A phenylalanine on a β-strand, with a tyrosine and a leucine nearby, marked the site addressed on bacterial SsrA-binding protein, which helps rescue stalled ribosomes. A 94-residue minibinder was altered in successive trials, each compared with the template, the best design up to that point. All structures and effects on binding were computed, not measured.

Target sequence: MATRKKSKPAAGAGSRTIALNKKARHDYALEERLEAGLALEGWEVKSLRAGRVQLRESYVLIKDAEAWLFGTHISPLTSASTHVHPDPTRTRKLLLHRTELNKLIGAVERKGYALVPLAMYWKRGRAKLEIALAKGKKAHDKRATEKERDWQREKQRLLRRA

Starting binder: MSLEERIERLARRVAEEHGVRRPRIFVVKQKGYKSEPDEYYVFVYARVPGGEVRLAIVINIRRDGDVQKVRSRPEFREIRDDLLERLRELIRSS

The two are predicted to dock like this:
């Protein structure tokens, strides 16, 4: 028997979840996915092991030909606040192979594609971030539309009583 | 001075006018596909109640003035709205 498939495992295979971006599927039409490493400081690693991270409201953007994670909050542990000044919201560089990075840069420079962080997890002792190429921001305005509909109903109700 | 630098200075000024001390501003330009306008992400980090520095405002606006995303923490809504209005003016005049 020969195993002919040598593909990178999908997010979650042999990994342990740190954080999920549960709203990503609600806000975007998700397409191709990639796995990136994270350039982390020692205090951040300790905090991630304790689950002290929020991936919600995080953004992946291309800047200076690199990929960066913006808006992710990692809360320092008291034991980690020693001789450095932890920055819970610092911009964090994503670690990708050059070919992967070039693919993302190309996709982002086209209108309609965003990079969406989906999940952060441990894999072989290292923190990884799953990213998706995503389109369809307009498909995710249902909340605003529902609020407008609710307001129109309330306004109509008030006018009838007058 | 580049549009990014002008946006950064504007965001810093607006935040400071509203009493935000030492705001951290990041502006990221996303290149438009073919004939589509470029986009700008404007991130404002500020100290929130409780003393931590958090991402307070995010605006994504196109070079043609079309707004793609406007979000903030509740305590920064007035600052966000002021910044958005002045960003639209800056972009229209550039």
């Amino acid at each position: 028997m020969a195993t002919r498939k040598k593909s990178k495992p999908a997010a979650g295979a042999g990994s342990r979840t740190i954080a999920l971006n549960k709203k990503a599927r609600h806000d975007y039409a998700l397409e191709e996915r990639l796995e990136a490493g994270l350039a982390l400081e020692g205090w951040e690693v300790k905090s991630l092991r304790a689950g002290r991270v929020q991936l919600r409201e995080s953004y992946v953007l291309i800047k200076d030909a690199e990929a960066w994670l913006f808006g992710t909050h990692i809360s320092p542990l008291t034991s980690a606040s020693t001789h450095v000044h932890p920055d819970p919201t610092r911009t964090r560089k994503l670690l990708l192979h050059r070919t992967e990075l070039n693919k993302l840069i190309g996709a982002v420079e086209r209108k309609g594609y965003a990079l969406v962080p989906l999940a952060m997890y441990w894999k072989r002792g290292r923190a990884k971030l799953e990213i998706a190429l995503a389109k369809g921001k307009k498909a995710h305005d249902k909340r605003a539309t529902e609020k407008e509909r609710d307001w129109q109903r309330e306004k109509q109700r008030l006018l009838r009583r007058a | 001075m580049s549009l990014e630098e002008r946006i950064e200075r504007l965001a810093r000024r607006v935040a400071e006018e509203h009493g935000v001390r030492r705001p951290r501003i990041f502006v990221v330009k996303q290149k438009g596909y073919k004939s589509e306008p470029d986009e700008y992400y404007v991130f404002v980090y500020a100290r929130v109640p409780g003393g931590e520095v958090r991402l307070a405002i995010v605006i994504n606006i196109r070079r043609d003035g079309d707004v793609q995303k406007v979000r903030s923490r509740p305590e920064f809504r007035e600052i966000r709205d002021d910044l958005l209005e002045r960003l639209r003016e800056l972009i229209r005049s550039s």

## Trial 1: positions 36, 53 and 62

The Glu36Ala, Val53Thr and Arg62Glu variant looked like a better binder in the prediction and became the template. Binder Ala36 still packed against target Lys111, while the salt bridge to that lysine passed from Glu36 to Glu62, previously an arginine without steady contact. Thr53, like the valine, only grazed the target. Charge reversal near a lysine plausibly helped, but the pose shifted and no change was isolated.

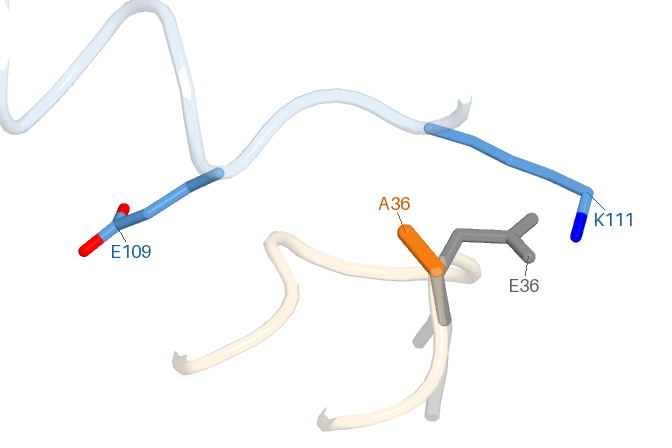
Glu36Ala near target Glu109 and Lys111, with the old binder overlaid on the new pose; close-ups show old side chains in gray, new ones in orange and target residues in blue. The close-ups each come from a single predicted structure, whose polar contacts are dashed; the description keeps to bonds found in a majority of the models.

## Trial 2: positions 43, 82 and 84

With Phe43Ala, Asp82Leu and Leu84Ala, predicted affinity worsened greatly. Binder Phe43, on the second strand, had packed against target Tyr59, Leu61 and Phe70, whereas the two helical residues had no steady contact. The variant could not be placed reliably. Loss of the ring from this hydrophobic patch was the likeliest cause, although the helix changes may have disturbed the fold.

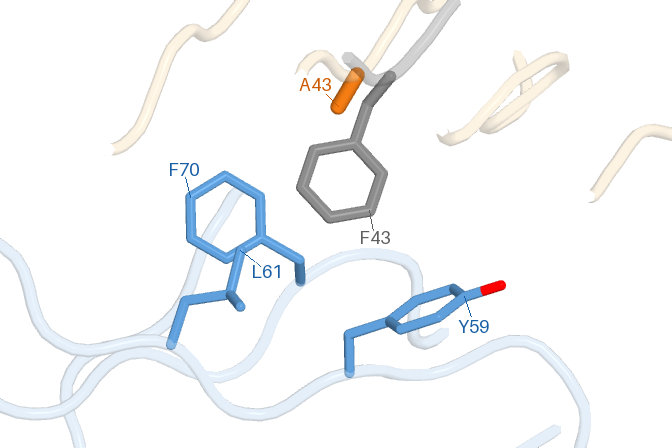
Phe43Ala with target Tyr59, Leu61 and Phe70.

## Trial 3: positions 45, 54 and 85

Tyr45Gln, Arg54His and Glu85Gln gave a much worse predicted binder. Binder Tyr45 had hydrogen-bonded to the backbone of target Gly71 and packed against Gly71 and Thr89; glutamine bonded to Thr91 instead. Binder Arg54 had bonded to target Gln54 and rested on His73, but histidine merely brushed Thr89. Position 85 remained uninvolved. The pose shifted, and either strand change could have been costly.

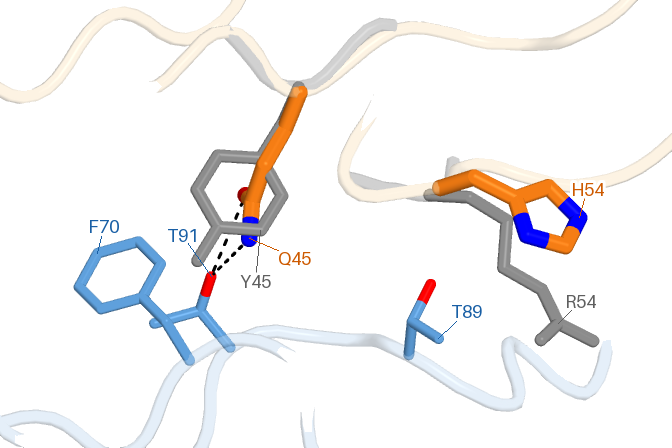
Tyr45Gln and Arg54His with target Phe70, Thr89 and Thr91, the old binder overlaid on the new pose.

## Trial 4: position 55

For Leu55Asn, computed binding was greatly improved, and the variant became the template. On the binder's third strand, leucine had leaned against target Tyr59. Asparagine instead hydrogen-bonded to the backbone of target Glu57 and packed against Gly71. A short amide apparently suited this exposed main chain better than a hydrocarbon could.

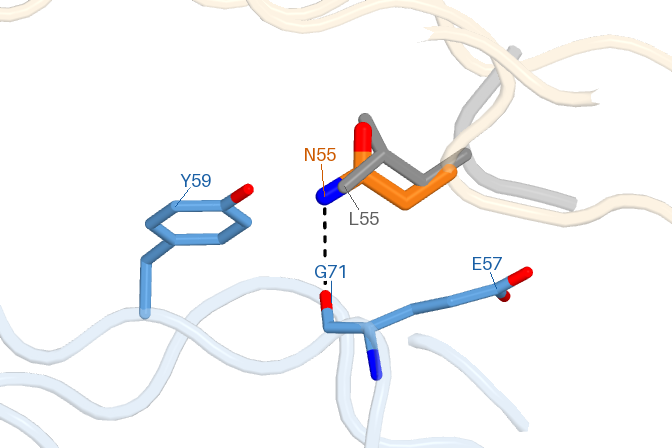
Leu55Asn with target Glu57, Tyr59 and Gly71.

## Trial 5: positions 52, 54 and 66

The effect of Glu52Ala, Arg54Lys and Asp66Asn on modelled target engagement was a large reduction. Binder Ala52 lost the glutamate's hydrogen bond to target His73. Lys54 bonded to that histidine but gave up target Gln54, and Asn66 lost a marginal contact with target Lys142. As the pose shifted, binder Tyr33 also lost its backbone bond to target Glu109, and the Glu62 salt bridge broke, so the cost may have been widely spread.

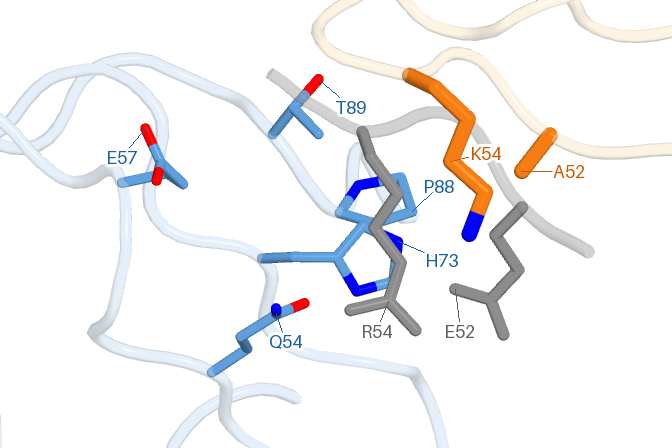
Arg54Lys and Glu52Ala with target Gln54, Glu57, His73, Pro88 and Thr89.

## Trial 6: positions 52 and 88

Following Glu52Gln and Arg88Val, predicted affinity decreased sharply. Binder Gln52 did not retain the bond to target His73, while Val88, in the second helix, gained packing against target Leu159. The pose shifted and the binder's Tyr33 again lost its backbone bond. The responsible change could not be identified.

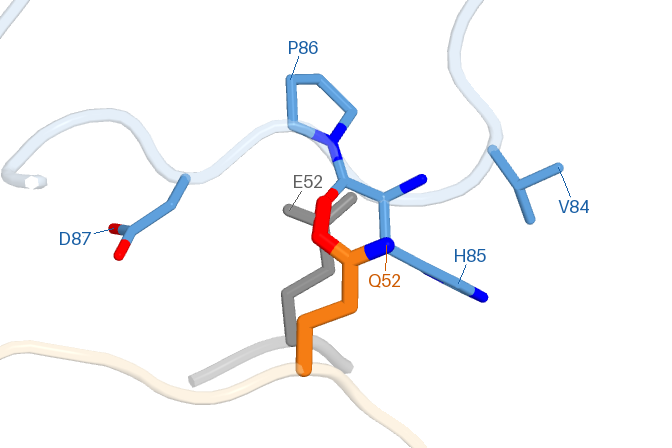
Glu52Gln with target Val84, His85, Pro86 and Asp87, the old binder overlaid on the new pose.

## Trial 7: position 45

The Tyr45Ser variant looked like a far worse binder in the model. No dependable pose remained once binder Tyr45 was removed from its place against target Gly71 and Thr89. Serine retained a hydroxyl, so this single change suggested that the ring was needed, both for packing and to carry the hydroxyl to the target backbone.

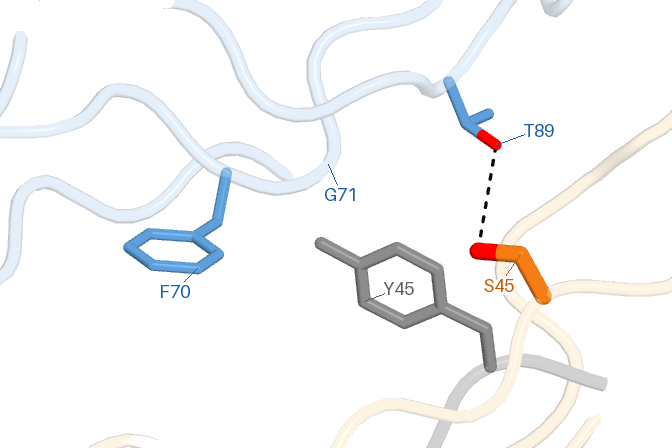
Tyr45Ser with target Phe70, Gly71 and Thr89.

## Trial 8: positions 45 and 55

With Tyr45Lys and Asn55Arg, expected affinity worsened greatly. Binder Lys45 traded the tyrosine's contacts for a salt bridge to target Asp87 and a bond to the Thr89 backbone. Arg55 still bonded to the backbone of target Glu57 and also engaged Phe70, Gly71 and Thr89. These contacts belonged to a different pose, however, and evidently did not make up for the original fit.

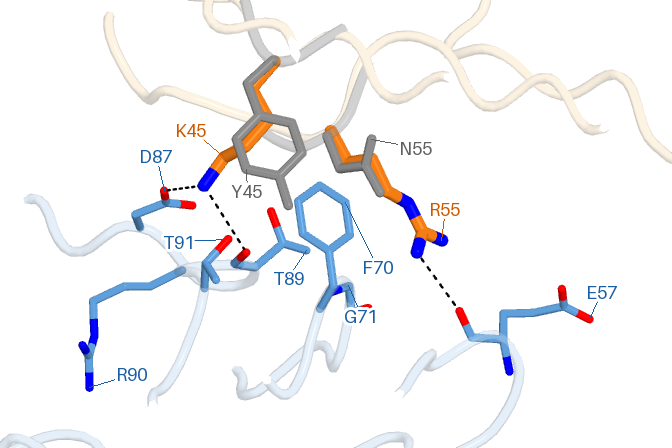
Asn55Arg and Tyr45Lys with target Glu57, Phe70, Gly71, Asp87, Thr89, Arg90 and Thr91, the old binder overlaid on the new pose.

## Trial 9: position 70

Val70Asp produced a much worse predicted binder. The valine, on the binder's fourth strand, had only skimmed target Asp141; aspartate made no steady contact, and the pose shifted. Contacts alone did not explain the loss. Charge repulsion or destabilization of the strand may have contributed.

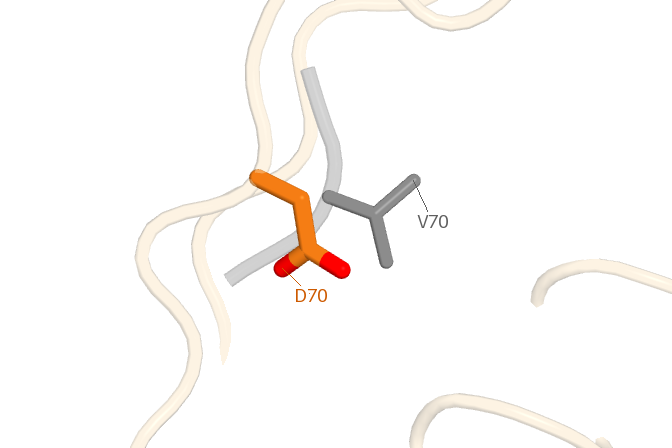
Val70Asp, with the old binder overlaid on the new pose and no target residue close enough to be drawn.

## Trial 10: positions 26 and 77

For Phe26Glu and Arg77Tyr, computed binding was improved, and both changes entered the template. On the binder's first strand, Glu26 preserved packing against target Phe70 and added a hydrogen bond to Thr91. In its second helix, Tyr77 lay against target Glu148 and Gln152, where arginine had made no steady contact. The shifted pose also let binder Arg24 and Gln30 bond to the backbones of target Thr89 and Val108, respectively. Either change could have supplied the gain.

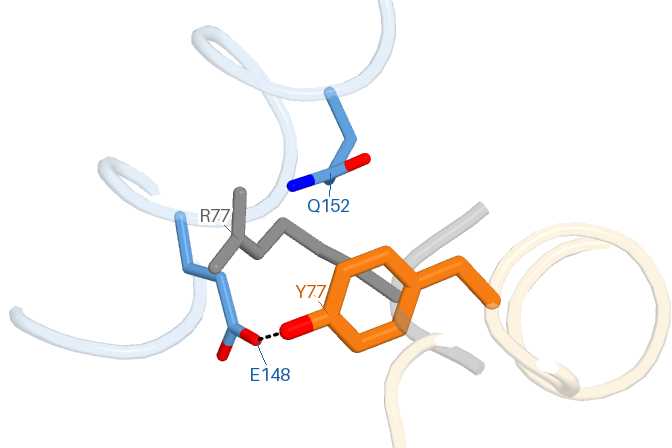
Arg77Tyr with target Glu148 and Gln152.

## Trial 11: positions 30, 54 and 77

Gln30Ser, Arg54Asn and Tyr77Ala reduced modelled target engagement. Each shortened a binder side chain: Ser30 lost target Val108, Asn54 kept His73 but lost Gln54, and Ala77 lost Glu148 and Gln152. The pose shifted, and the salt bridge from binder Arg80 to target Glu148 also disappeared. Insufficient reach was a plausible common cause.

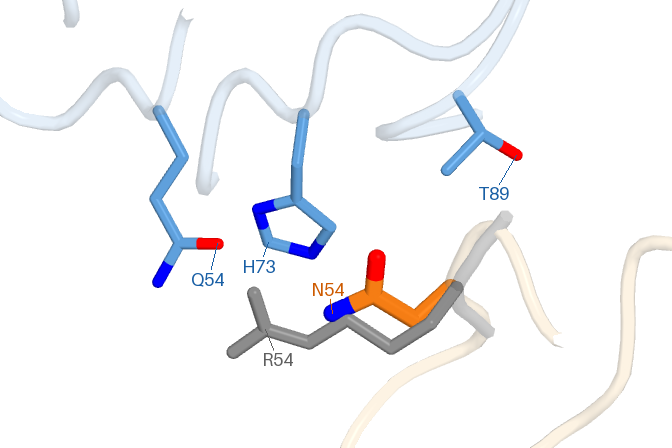
Arg54Asn with target Gln54, His73 and Thr89.

## Trial 12: positions 26, 77 and 80

After Glu26Gln, Tyr77Trp and Arg80Lys, predicted affinity decreased. Binder Gln26 reproduced the glutamate's contacts with target Phe70 and Thr91. By contrast, Trp77 lost the packing against target Glu148 and Gln152, and Lys80 lost the salt bridge to Glu148. This pointed toward the helix changes, conservative as they seemed, without separating them.

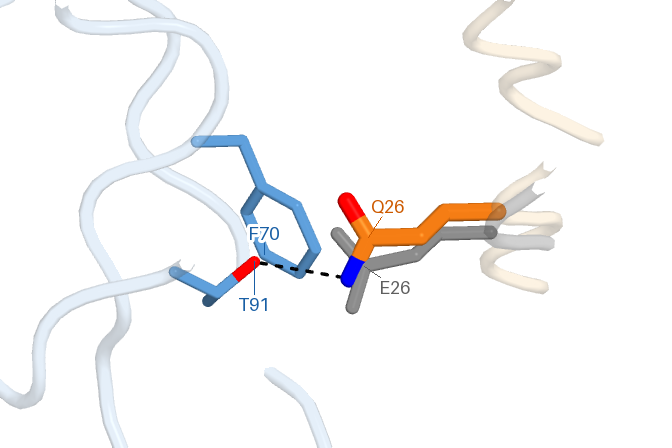
Glu26Gln with target Phe70 and Thr91.

## Trial 13: positions 41, 45 and 68

The Tyr41Gly, Tyr45Arg and Gln68Tyr variant looked like a far worse binder and had no reliable modelled pose. In the template, binder Tyr41 had packed against target Leu61, Tyr45 against Gly71 and Thr89, and Gln68 against Lys138. Losing Tyr45 may have sufficed, as with serine, although glycine could also have weakened the second strand.

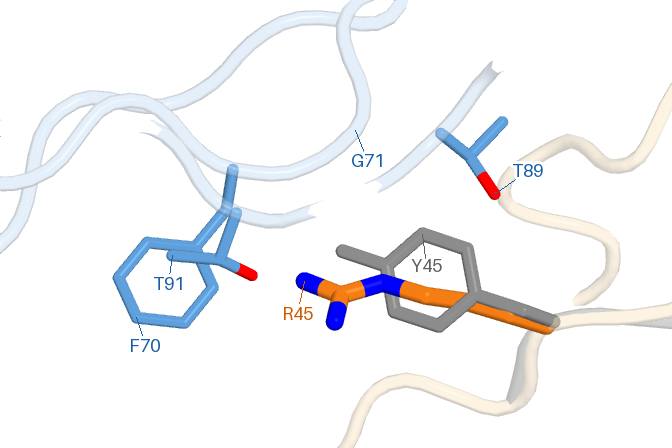
Tyr45Arg with target Phe70, Gly71, Thr89 and Thr91, the variant overlaid on the earlier design's pose.

## Trial 14: positions 52, 66 and 71

With Glu52Asp, Asp66Arg and Arg71Lys, predicted affinity was roughly maintained, and the template was retained. Binder Asp52 kept the bond to target His73 and packed against it and Pro88, while position 66 remained out of contact. Binder Lys71 lost the arginine's packing against target Glu57 and approached the like-charged Lys23. New contacts with target Lys147 and Trp151 may have offset this and the lost contacts of binder Gln30 and Glu62.

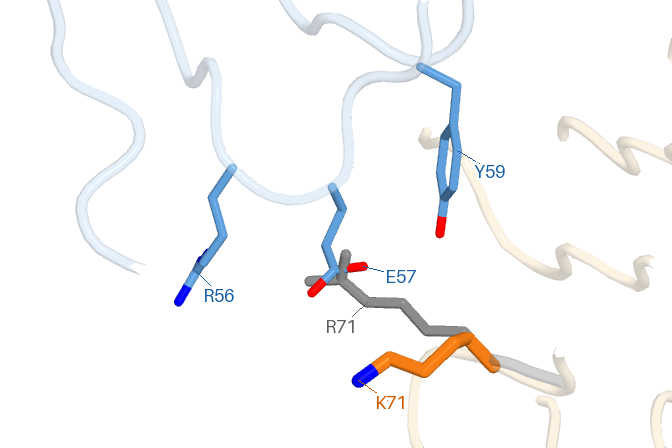
Arg71Lys with target Arg56, Glu57 and Tyr59.

## Trial 15: positions 39, 52 and 69

Glu39Ser, Glu52Gln and Lys69His brought essentially no change in predicted binding and were not carried forward. Binder position 39 made no steady contact in either form. Binder His69 kept packing against target Tyr59 and bonded to it, but surrendered the lysine's links to Tyr28 and Asp141. In the shifted pose, Gln52 only grazed target His73 and Ser75. Because Glu52Gln was tolerated here, the loss in trial 6 may have depended on Arg88Val or on the differing template.

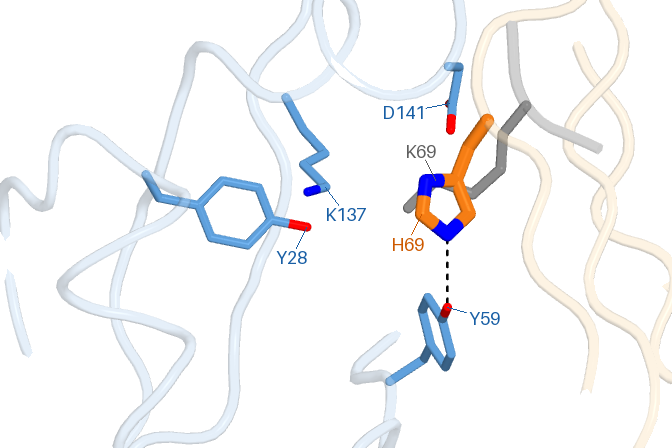
Lys69His with target Tyr28, Tyr59, Lys137 and Asp141.

## What the target favored

The best design came from trial 10 and combined Phe26Glu, Glu36Ala, Val53Thr, Leu55Asn, Arg62Glu and Arg77Tyr. It was predicted to bind far better than the starting design, with a confidently modelled interface.

Final binder: MSLEERIERLARRVAEEHGVRRPRIEVVKQKGYKSAPDEYYVFVYARVPGGETRNAIVINIERDGDVQKVRSRPEFYEIRDDLLERLRELIRSS

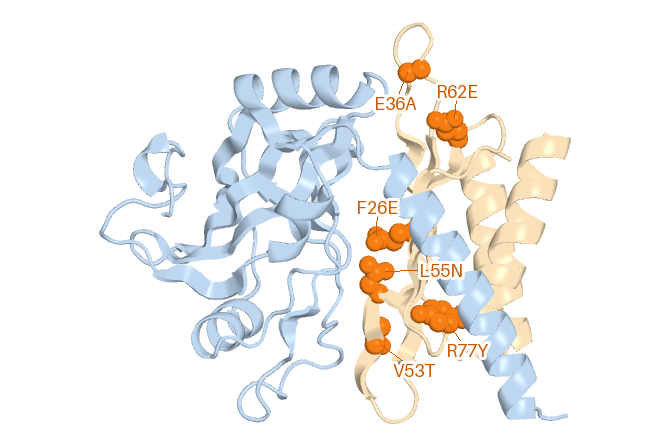
The whole final complex, with the target in pale blue, the binder in pale orange and side chains that differ from the start as orange spheres.

The predictions favored hydrophobic cover of target Tyr59, Leu61 and Phe70, supplied by binder Val28, Tyr41, Phe43 and Val58. Beside this patch, they favored side chains that bonded to the target backbone: tyrosine at binder position 45 for Gly71 and asparagine at 55 for Glu57. Single changes supported both of these.

The surrounding preferences rested on combined changes and were less certain. They comprised binder Arg54 for target Gln54 and His73, a polar residue at 26 for Thr91, and Tyr77 with Arg80 for the helix bearing Glu148. An acid at binder position 62 complemented target Lys111, although that bridge appeared dispensable, and positions 52, 69 and 71 allowed some variation.

The predictions argued against replacing Tyr45 or placing aspartate at binder position 70 and, more tentatively, against truncating Phe43 or replacing Arg54 or Tyr77. New polar contacts gained at the expense of the established pose did not rescue predicted binding.